# Editing a minibinder against L-threonylcarbamoyladenylate synthase

The target was L-threonylcarbamoyladenylate synthase from candidate phyla bacteria.

Target sequence: MKLDWQKGIKILKSGGVGVVPTDTLYGLVASTDSKKAVEKIYKIKDRDKNKALIVLIHSLKDLEKFGIKIDKVEVKILKKFWPREVSILLPCRNIKFKYIHRGTGEIAFRMIGKKHKSLHDLIKRVGPIVAPSANKESDKPAGTIKQAREYFGDNVDFYINYGKRMGEPSTLIRIKNGSIEILRQGKVFLV

Starting binder: MSEDERLRRHLRRQLEELYKRFRGDKEFRERYREIRRLLRRGDNKEAKRLMWELDRRYGYDIV

Structure prediction before any mutation:
Amino acid sequence: MKLDWQKGIKILKSGGVGVVPTDTLYGLVASTDSKKAVEKIYKIKDRDKNKALIVLIHSLKDLEKFGIKIDKVEVKILKKFWPREVSILLPCRNIKFKYIHRGTGEIAFRMIGKKHKSLHDLIKRVGPIVAPSANKESDKPAGTIKQAREYFGDNVDFYINYGKRMGEPSTLIRIKNGSIEILRQGKVFLV
Amino acid sequence: MSEDERLRRHLRRQLEELYKRFRGDKEFRERYREIRRLLRRGDNKEAKRLMWELDRRYGYDIV
Repeated sequence: MKLDWQKGIKILKSGGVGVVPTDTLYGLVASTDSKKAVEKIYKIKDRDKNKALIVLIHSLKDLEKFGIKIDKVEVKILKKFWPREVSILLPCRNIKFKYIHRGTGEIAFRMIGKKHKSLHDLIKRVGPIVAPSANKESDKPAGTIKQAREYFGDNVDFYINYGKRMGEPSTLIRIKNGSIEILRQGKVFLV
Repeated sequence: MSEDERLRRHLRRQLEELYKRFRGDKEFRERYREIRRLLRRGDNKEAKRLMWELDRRYGYDIV
């Protein structure tokens, strides 16, 4: 793993925030273990505090950290979509995670596969991370680290540059009673 | 049904779900009308792009 990713891991474990390339766009990230870092993301984005955050995971086992238990049927369903650029809303109402779900009763998750090795390994070492787009509220997502630095400057602790990352967001779905509800058609065509 | 028709139907449904929540917001209604216009004339690619922008402000805002 390259030195910049190693430094990013240390910073995230210490409650810092960073901008990293994801499987879709650049993300502004923090460890879910640090409520303070998650709240910093809301502050520096000027994000509506009622908007929940997406959580990136490296394996289905990570869901257990949020009190989300999945049975064999649910595992089969989730593995049809993951690890792909599909974000999946799962119920999460425990007040312990209100700093993420913001009272909505659900959290969007996306599993990052080994196709995105540095990010996958970062999540494996740090644990689950929140990862909204790298922009201020209502602005366009940053497609380059130059744009991300223009938005955030020194309020972000590290930036990992993978050049231009422009394009489609993930496809967003909800799974309910074994059925799939497509909430936003993005990168993975599911409609 | 073609992929374009499925996409158009989905984008229309997504847009109407947001409308239920945000029809009182003037900026939302302006964007809603523009996306509706694009869908009516079959420009589903641009409608999808604008729907991502609308979702970023009014929806889940997930990358």

All structures and binding changes described here were computed, and none was observed experimentally.

## Y60G

Binder Y60, in the C-terminal loop, packed against target L89, L172 and L183 and hydrogen-bonded to R174. Replacing it with glycine was predicted to be damaging, so the starting design remained the incumbent. G60 made no lasting contact, and the loss probably came from uncovering the leucines, giving up the hydrogen bond and loosening the loop.

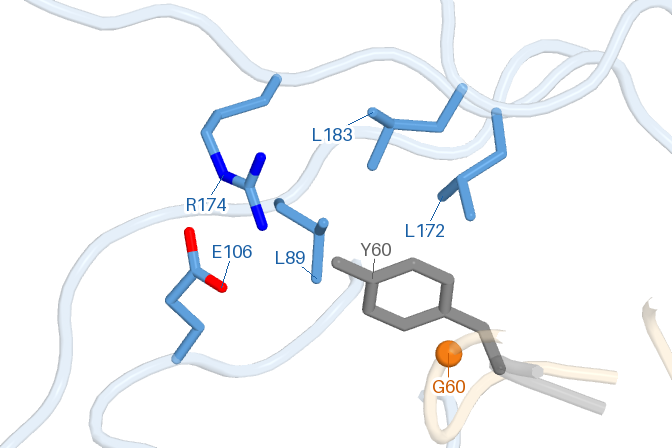
Y60G beside target L89, L172, R174 and L183, with the old side chain gray, the new one orange and target residues blue. Only one of the repeated predictions is pictured each time, with dashes for its possible hydrogen bonds; the text follows the consensus of the predictions, so the two can differ.

## G59L

The neighboring loop residue, G59, only grazed target K51. With leucine there, predicted binding was unchanged, and the edit was not kept. L59 also just brushed K51, so the extra hydrophobic bulk apparently found nothing to bury itself against.

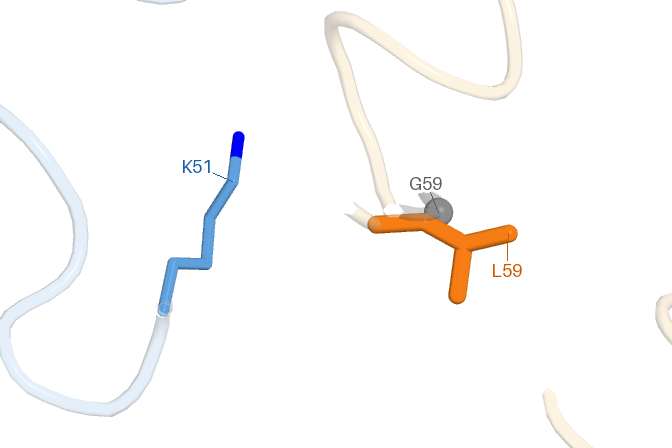
G59L with target K51.

## L7S/E53Y

L7, in the binder's first helix, rested on target Q185, while E53, in its third, lay at the fringe of target K140. This mutant came out far behind in the prediction. S7 lost steady contact, Y53 scarcely reached target S138, and binder R6 and H10 lost hydrogen bonds to the target backbone. Serine may have seated the first helix poorly, though the edits were not separated.

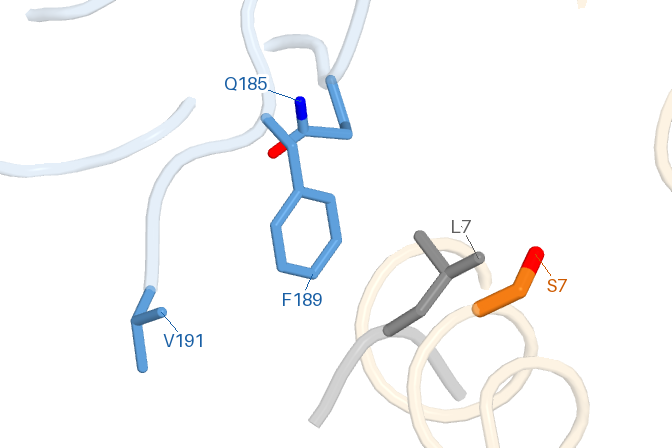
L7S near target Q185, F189 and V191.

## R57K/D61F

Binder R57, in the third helix, hydrogen-bonded to target S138 and, through its backbone, to K51. Loop residue D61 formed a salt bridge with target R47 but sat near the like-charged E137. Predicted binding was reduced. K57 kept only glancing contacts, and F61 packed on target P169 without the salt bridge. Trading polar interactions for a ring seemed a poor exchange, but either edit could have been responsible.

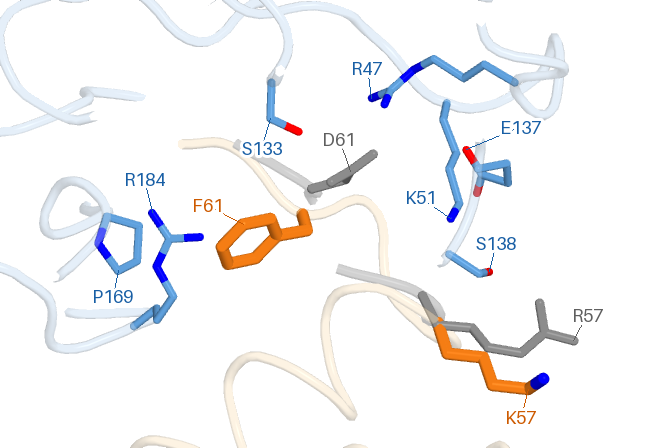
R57K/D61F among target R47, K51, E137, S138 and P169.

## L7I/D61E

These conservative edits altered the leucine on target Q185 and the aspartate paired with target R47. The result was a predicted loss. I7 shifted to target F189, while E61 formed salt bridges with K45, R47 and K51 and hydrogen bonds with S133 and N135, still near E137. The richer contacts did not explain the outcome; isoleucine's weaker helix preference may have contributed.

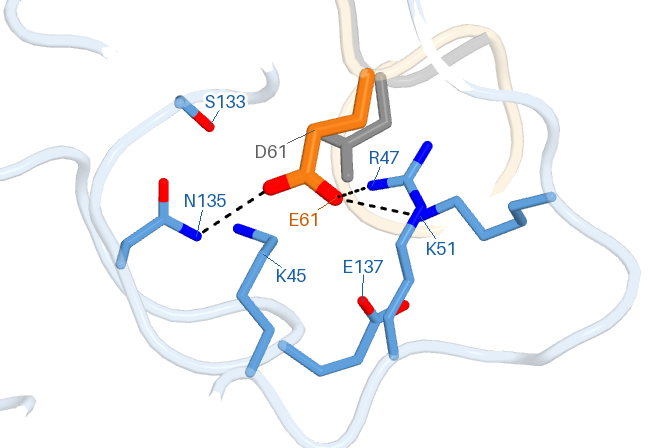
D61E with target K45, R47, K51, S133, N135 and E137.

## L7Y/D61Y/I62Q

Here L7, on target Q185, and D61, paired with R47, changed along with I62, a loop residue packed against target I54, A108 and L172. The combination was predicted to be severely deleterious. The binder could not be placed reliably, so its new contacts were uncertain. A polar amide facing that hydrophobic pocket was one plausible cause.

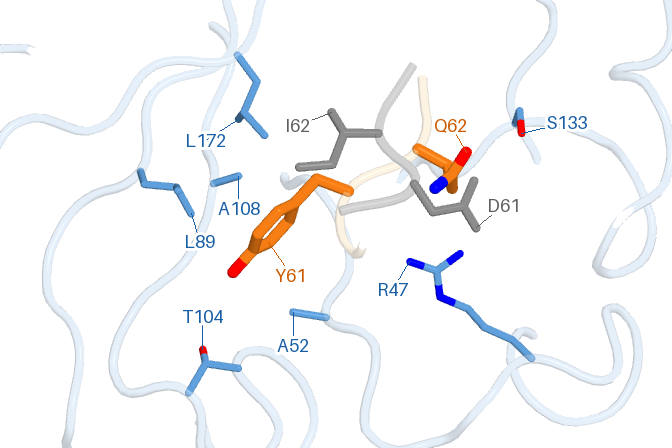
D61Y/I62Q near target R47, L89, A108 and L172.

## H10F/I62Y

H10, in the first helix, lay against target I182, L183 and V191 and hydrogen-bonded to the Q185 backbone. I62 occupied the target's I54/A108/L172 pocket, with its backbone bonded to R184. Predicted binding was improved, and this mutant became the incumbent.

F10 gave up the hydrogen bond and packed on target I182, R184, Q185 and V191. Y62 kept the isoleucine's contacts and also reached target L53 and L89. Fuller hydrophobic packing probably outweighed the loss of binder D55's salt bridge to target R184, although neither edit was tested alone.

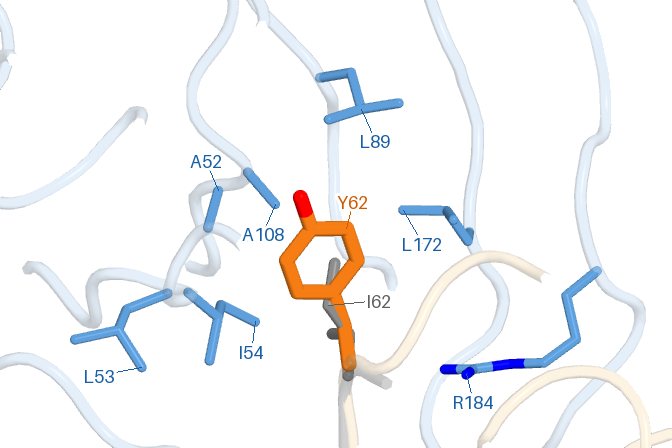
I62Y among target L53, I54, L89, A108 and L172.

## R6F/F10L/Y62N

This mutant changed both new aromatics, F10 on the target's I182–Q185 stretch and Y62 in the pocket, plus R6, which packed on target V191 and bonded to its backbone. A large predicted loss followed. F6 packed on target I182 and V191, L10 retained only I182 and Q185, and N62 left the pocket as the tail rearranged. Asparagine was probably too small and polar to anchor there, though the helix edits may also have hurt.

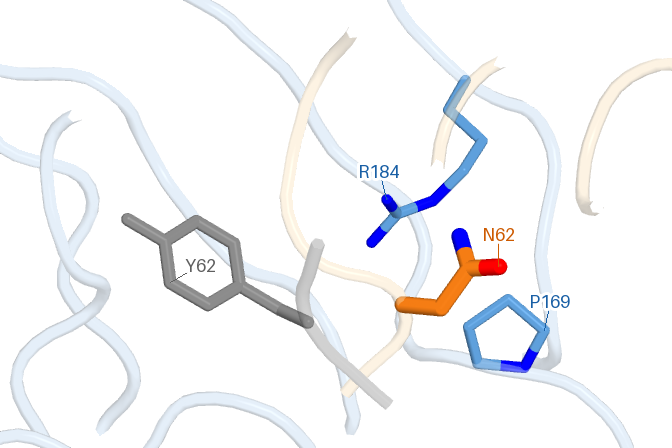
Y62N near target P169 and R184, with the old binder superimposed on the new pose.

## E3R

E3, near the binder's N-terminus, packed against target F189. The charge reversal was predicted to be tolerated, with no gain, and was not adopted. R3 lay on the same ring, suggesting that this contact depended little on charge.

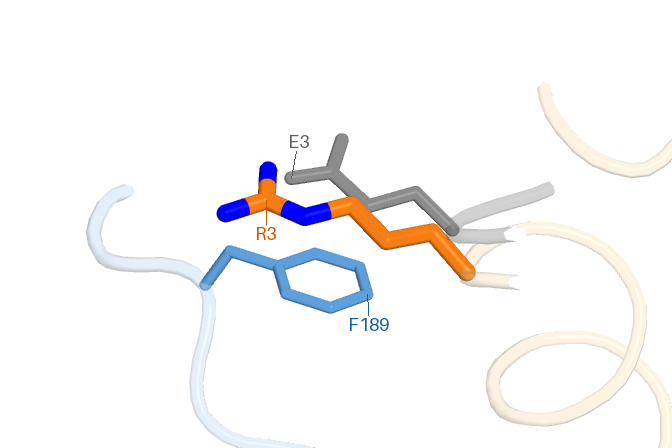
E3R against target F189.

## L7A/R57H

Binder L7 rested on target Q185, whereas R57 no longer had a stable partner in the incumbent. Predicted binding was sharply reduced. A7 only skimmed target F189 and V191, as H57 did S138. Because R57 had been contributing little contact, the lost leucine was the likelier cause, although this remained an inference.

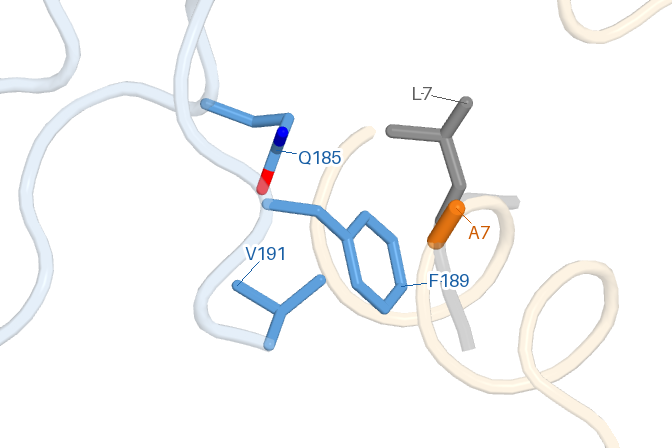
L7A near target Q185, F189 and V191.

## E3N/F10Y/Y62W

In the binder, E3 touched target F189, F10 covered I182 and its neighbors, and Y62 filled the pocket by I54. These edits together were predicted to be strongly damaging. N3 stayed on F189, and Y10 added hydrogen bonds to the target backbone. W62, however, moved out to target L25, P141 and P169, while binder Y60, D61 and V63 lost polar contacts. The indole may have been too large for the pocket.

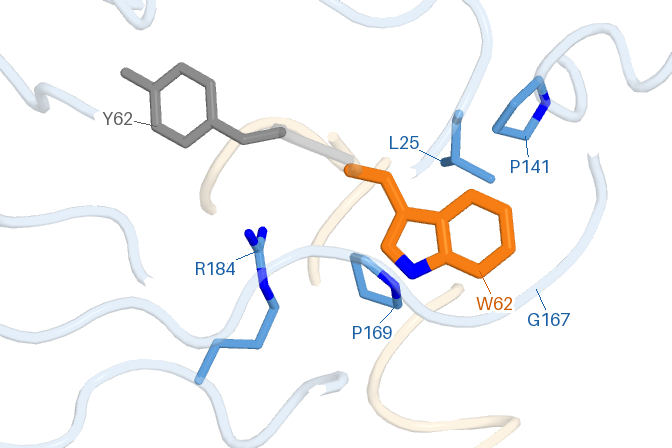
Y62W with target L25, P141 and P169, the old binder overlaid on the new pose.

## D61L

In the incumbent, D61 formed salt bridges with target R47 and K51. The leucine mutant came out behind in the prediction. L61 packed on target L89, while binder Y60 lost its hold on L89, L172 and R174. The edit thus removed charge pairing and apparently pulled the tail out of position, competing for a surface already covered.

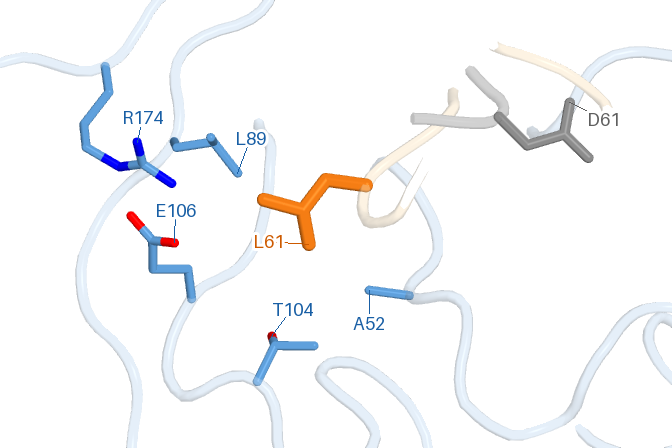
D61L near target L89 and R174, with the old binder superimposed on the new pose.

## V63Q

The binder's terminal V63 packed on target L25 and S133 and made backbone hydrogen bonds to T24 and S170. Glutamine was predicted to be advantageous and joined the incumbent. Q63 hydrogen-bonded to target T22, T24, R110 and the A131 backbone while keeping a backbone bond to S170. Its longer, polar side chain seemed to satisfy groups that valine could not. Binder D55 also regained its salt bridge with target R184.

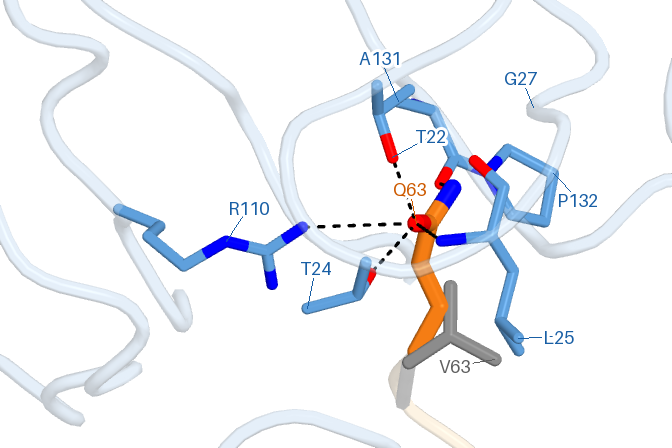
V63Q among target T22, T24, L25, R110 and A131.

## K48N/Y60N/Q63D

K48, in the third helix, paired with target E168; Y60 covered the target leucines; and Q63 bonded around target T22 and R110. The triple edit was predicted to be neutral, and the incumbent stayed. N48 bonded to the target's Q185 backbone, and N60 lost the leucine packing but made a backbone bond to R47. D63 formed salt bridges with target R110 and R184, which may have offset the missing ring.

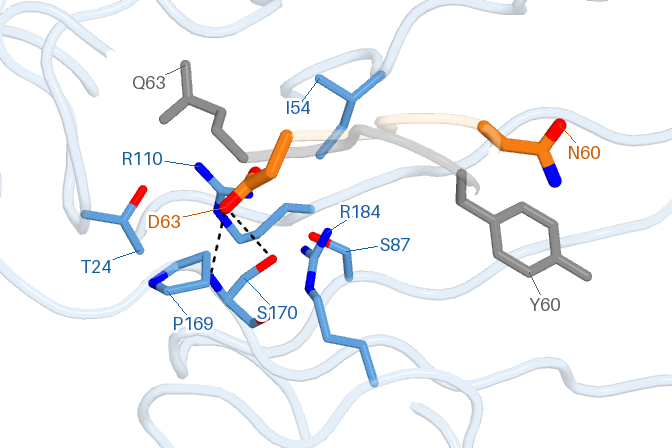
Y60N/Q63D with target T24, R110, P169, S170 and R184.

## K48R/W52T/D55E

Along the binder's third helix, K48 paired with target E168, D55 paired with R184, and W52 spread over E168, P169, R184 and G186. Predicted binding was essentially unchanged, and the edits were dropped. R48 kept its salt bridge and added a bond to the target's G186 backbone, T52 touched only P169, and E55 packed on R184 without pairing. Either the tryptophan mattered less than its footprint implied, or the other edits compensated.

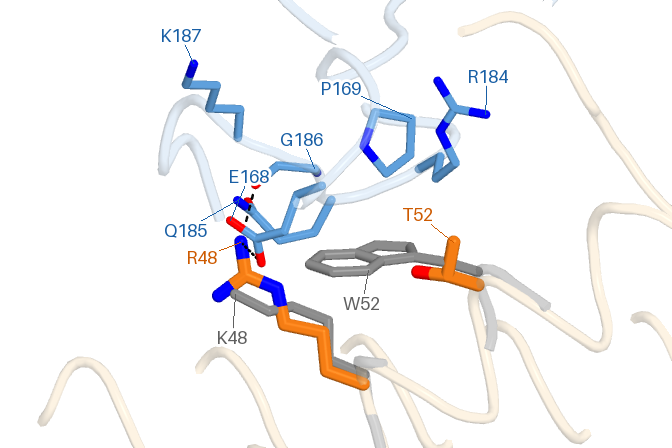
K48R/W52T beside target E168, P169, R184 and G186.

## E3F/R6Y/Y62F

Binder E3 lay on target F189, R6 bonded to the V191 backbone, and Y62 sat in the pocket. This mutant was predicted to be deleterious. F3 and Y6 both packed on F189, but the bond to V191 disappeared, as did binder F10's packing there and K48's salt bridge to target E168. F62 preserved the pocket contacts, pointing toward the helix edits without clearing the lost hydroxyl.

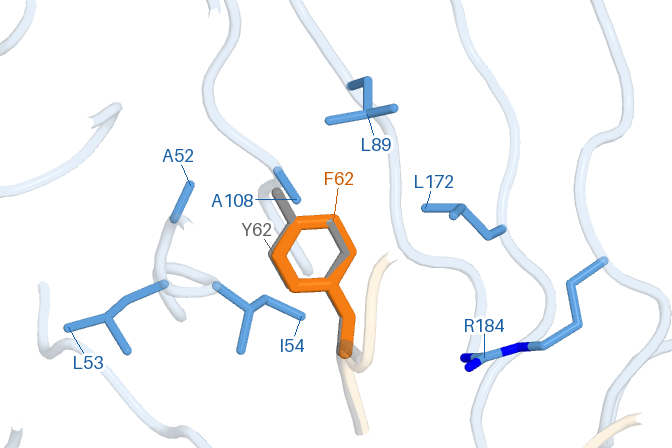
Y62F among target A52, L53, I54, L89, A108 and L172.

## E3R/E17K/K48N

Binder E3 touched target F189, E17 in the first helix had no consistent partner, and K48 paired with target E168. The mutant gave a predicted gain and became the incumbent. R3 stayed on F189, K17 formed a salt bridge with target E181, and N48 exchanged its salt bridge for a bond to the Q185 backbone. Since E3R alone had been neutral earlier, the new charge pair was an attractive explanation, but E17K and K48N were never isolated.

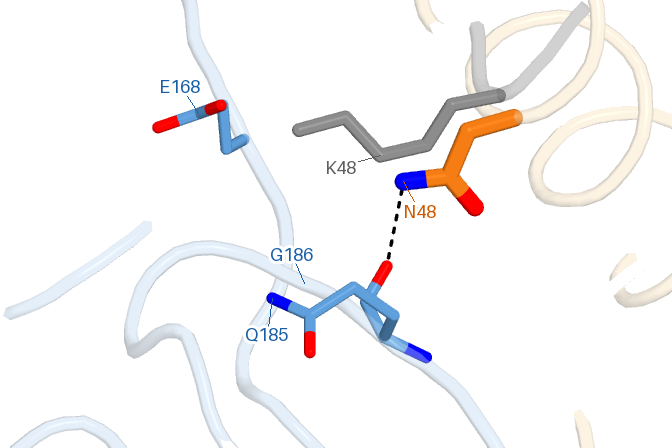
K48N near target E168, Q185 and G186.

## The resulting design and the target's preferences

The best design carried E3R/H10F/E17K/K48N/I62Y/V63Q. It came out far ahead of the start in the prediction, with a confidently modelled interface.

Final binder: MSRDERLRRFLRRQLEKLYKRFRGDKEFRERYREIRRLLRRGDNKEANRLMWELDRRYGYDYQ

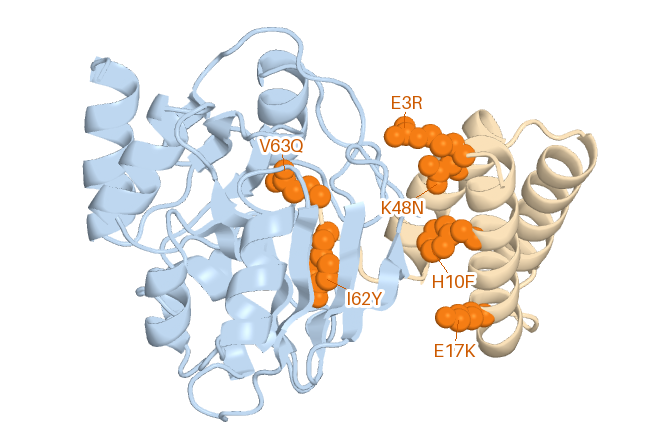
The final complex, with the target pale blue, the binder pale orange and side chains changed from the start as orange spheres.

In the binder's tail, the predictions favored Y60 over the target leucines, D61 beside target R47 and K51, and Y62 in the pocket around target I54, A108 and L172. The terminus preferred glutamine to valine, with aspartate tolerated in one combination.

On the first helix, they favored L7 and F10 against the target's C-terminal stretch, with R6 bonded to its V191 backbone and K17 opposite its E181, although none of these was varied alone. Binder position 3 accepted either charge, and the third helix appeared fairly forgiving at 48, 52 and 55.

The predictions argued most directly against glycine at binder position 60 and leucine at 61. Every mutant that replaced L7 or D61, or put glutamine, asparagine or tryptophan at 62, also fell behind, though usually with other edits present. Added contacts were no guarantee of a predicted gain, particularly when the tail lost its hold on the hydrophobic pocket.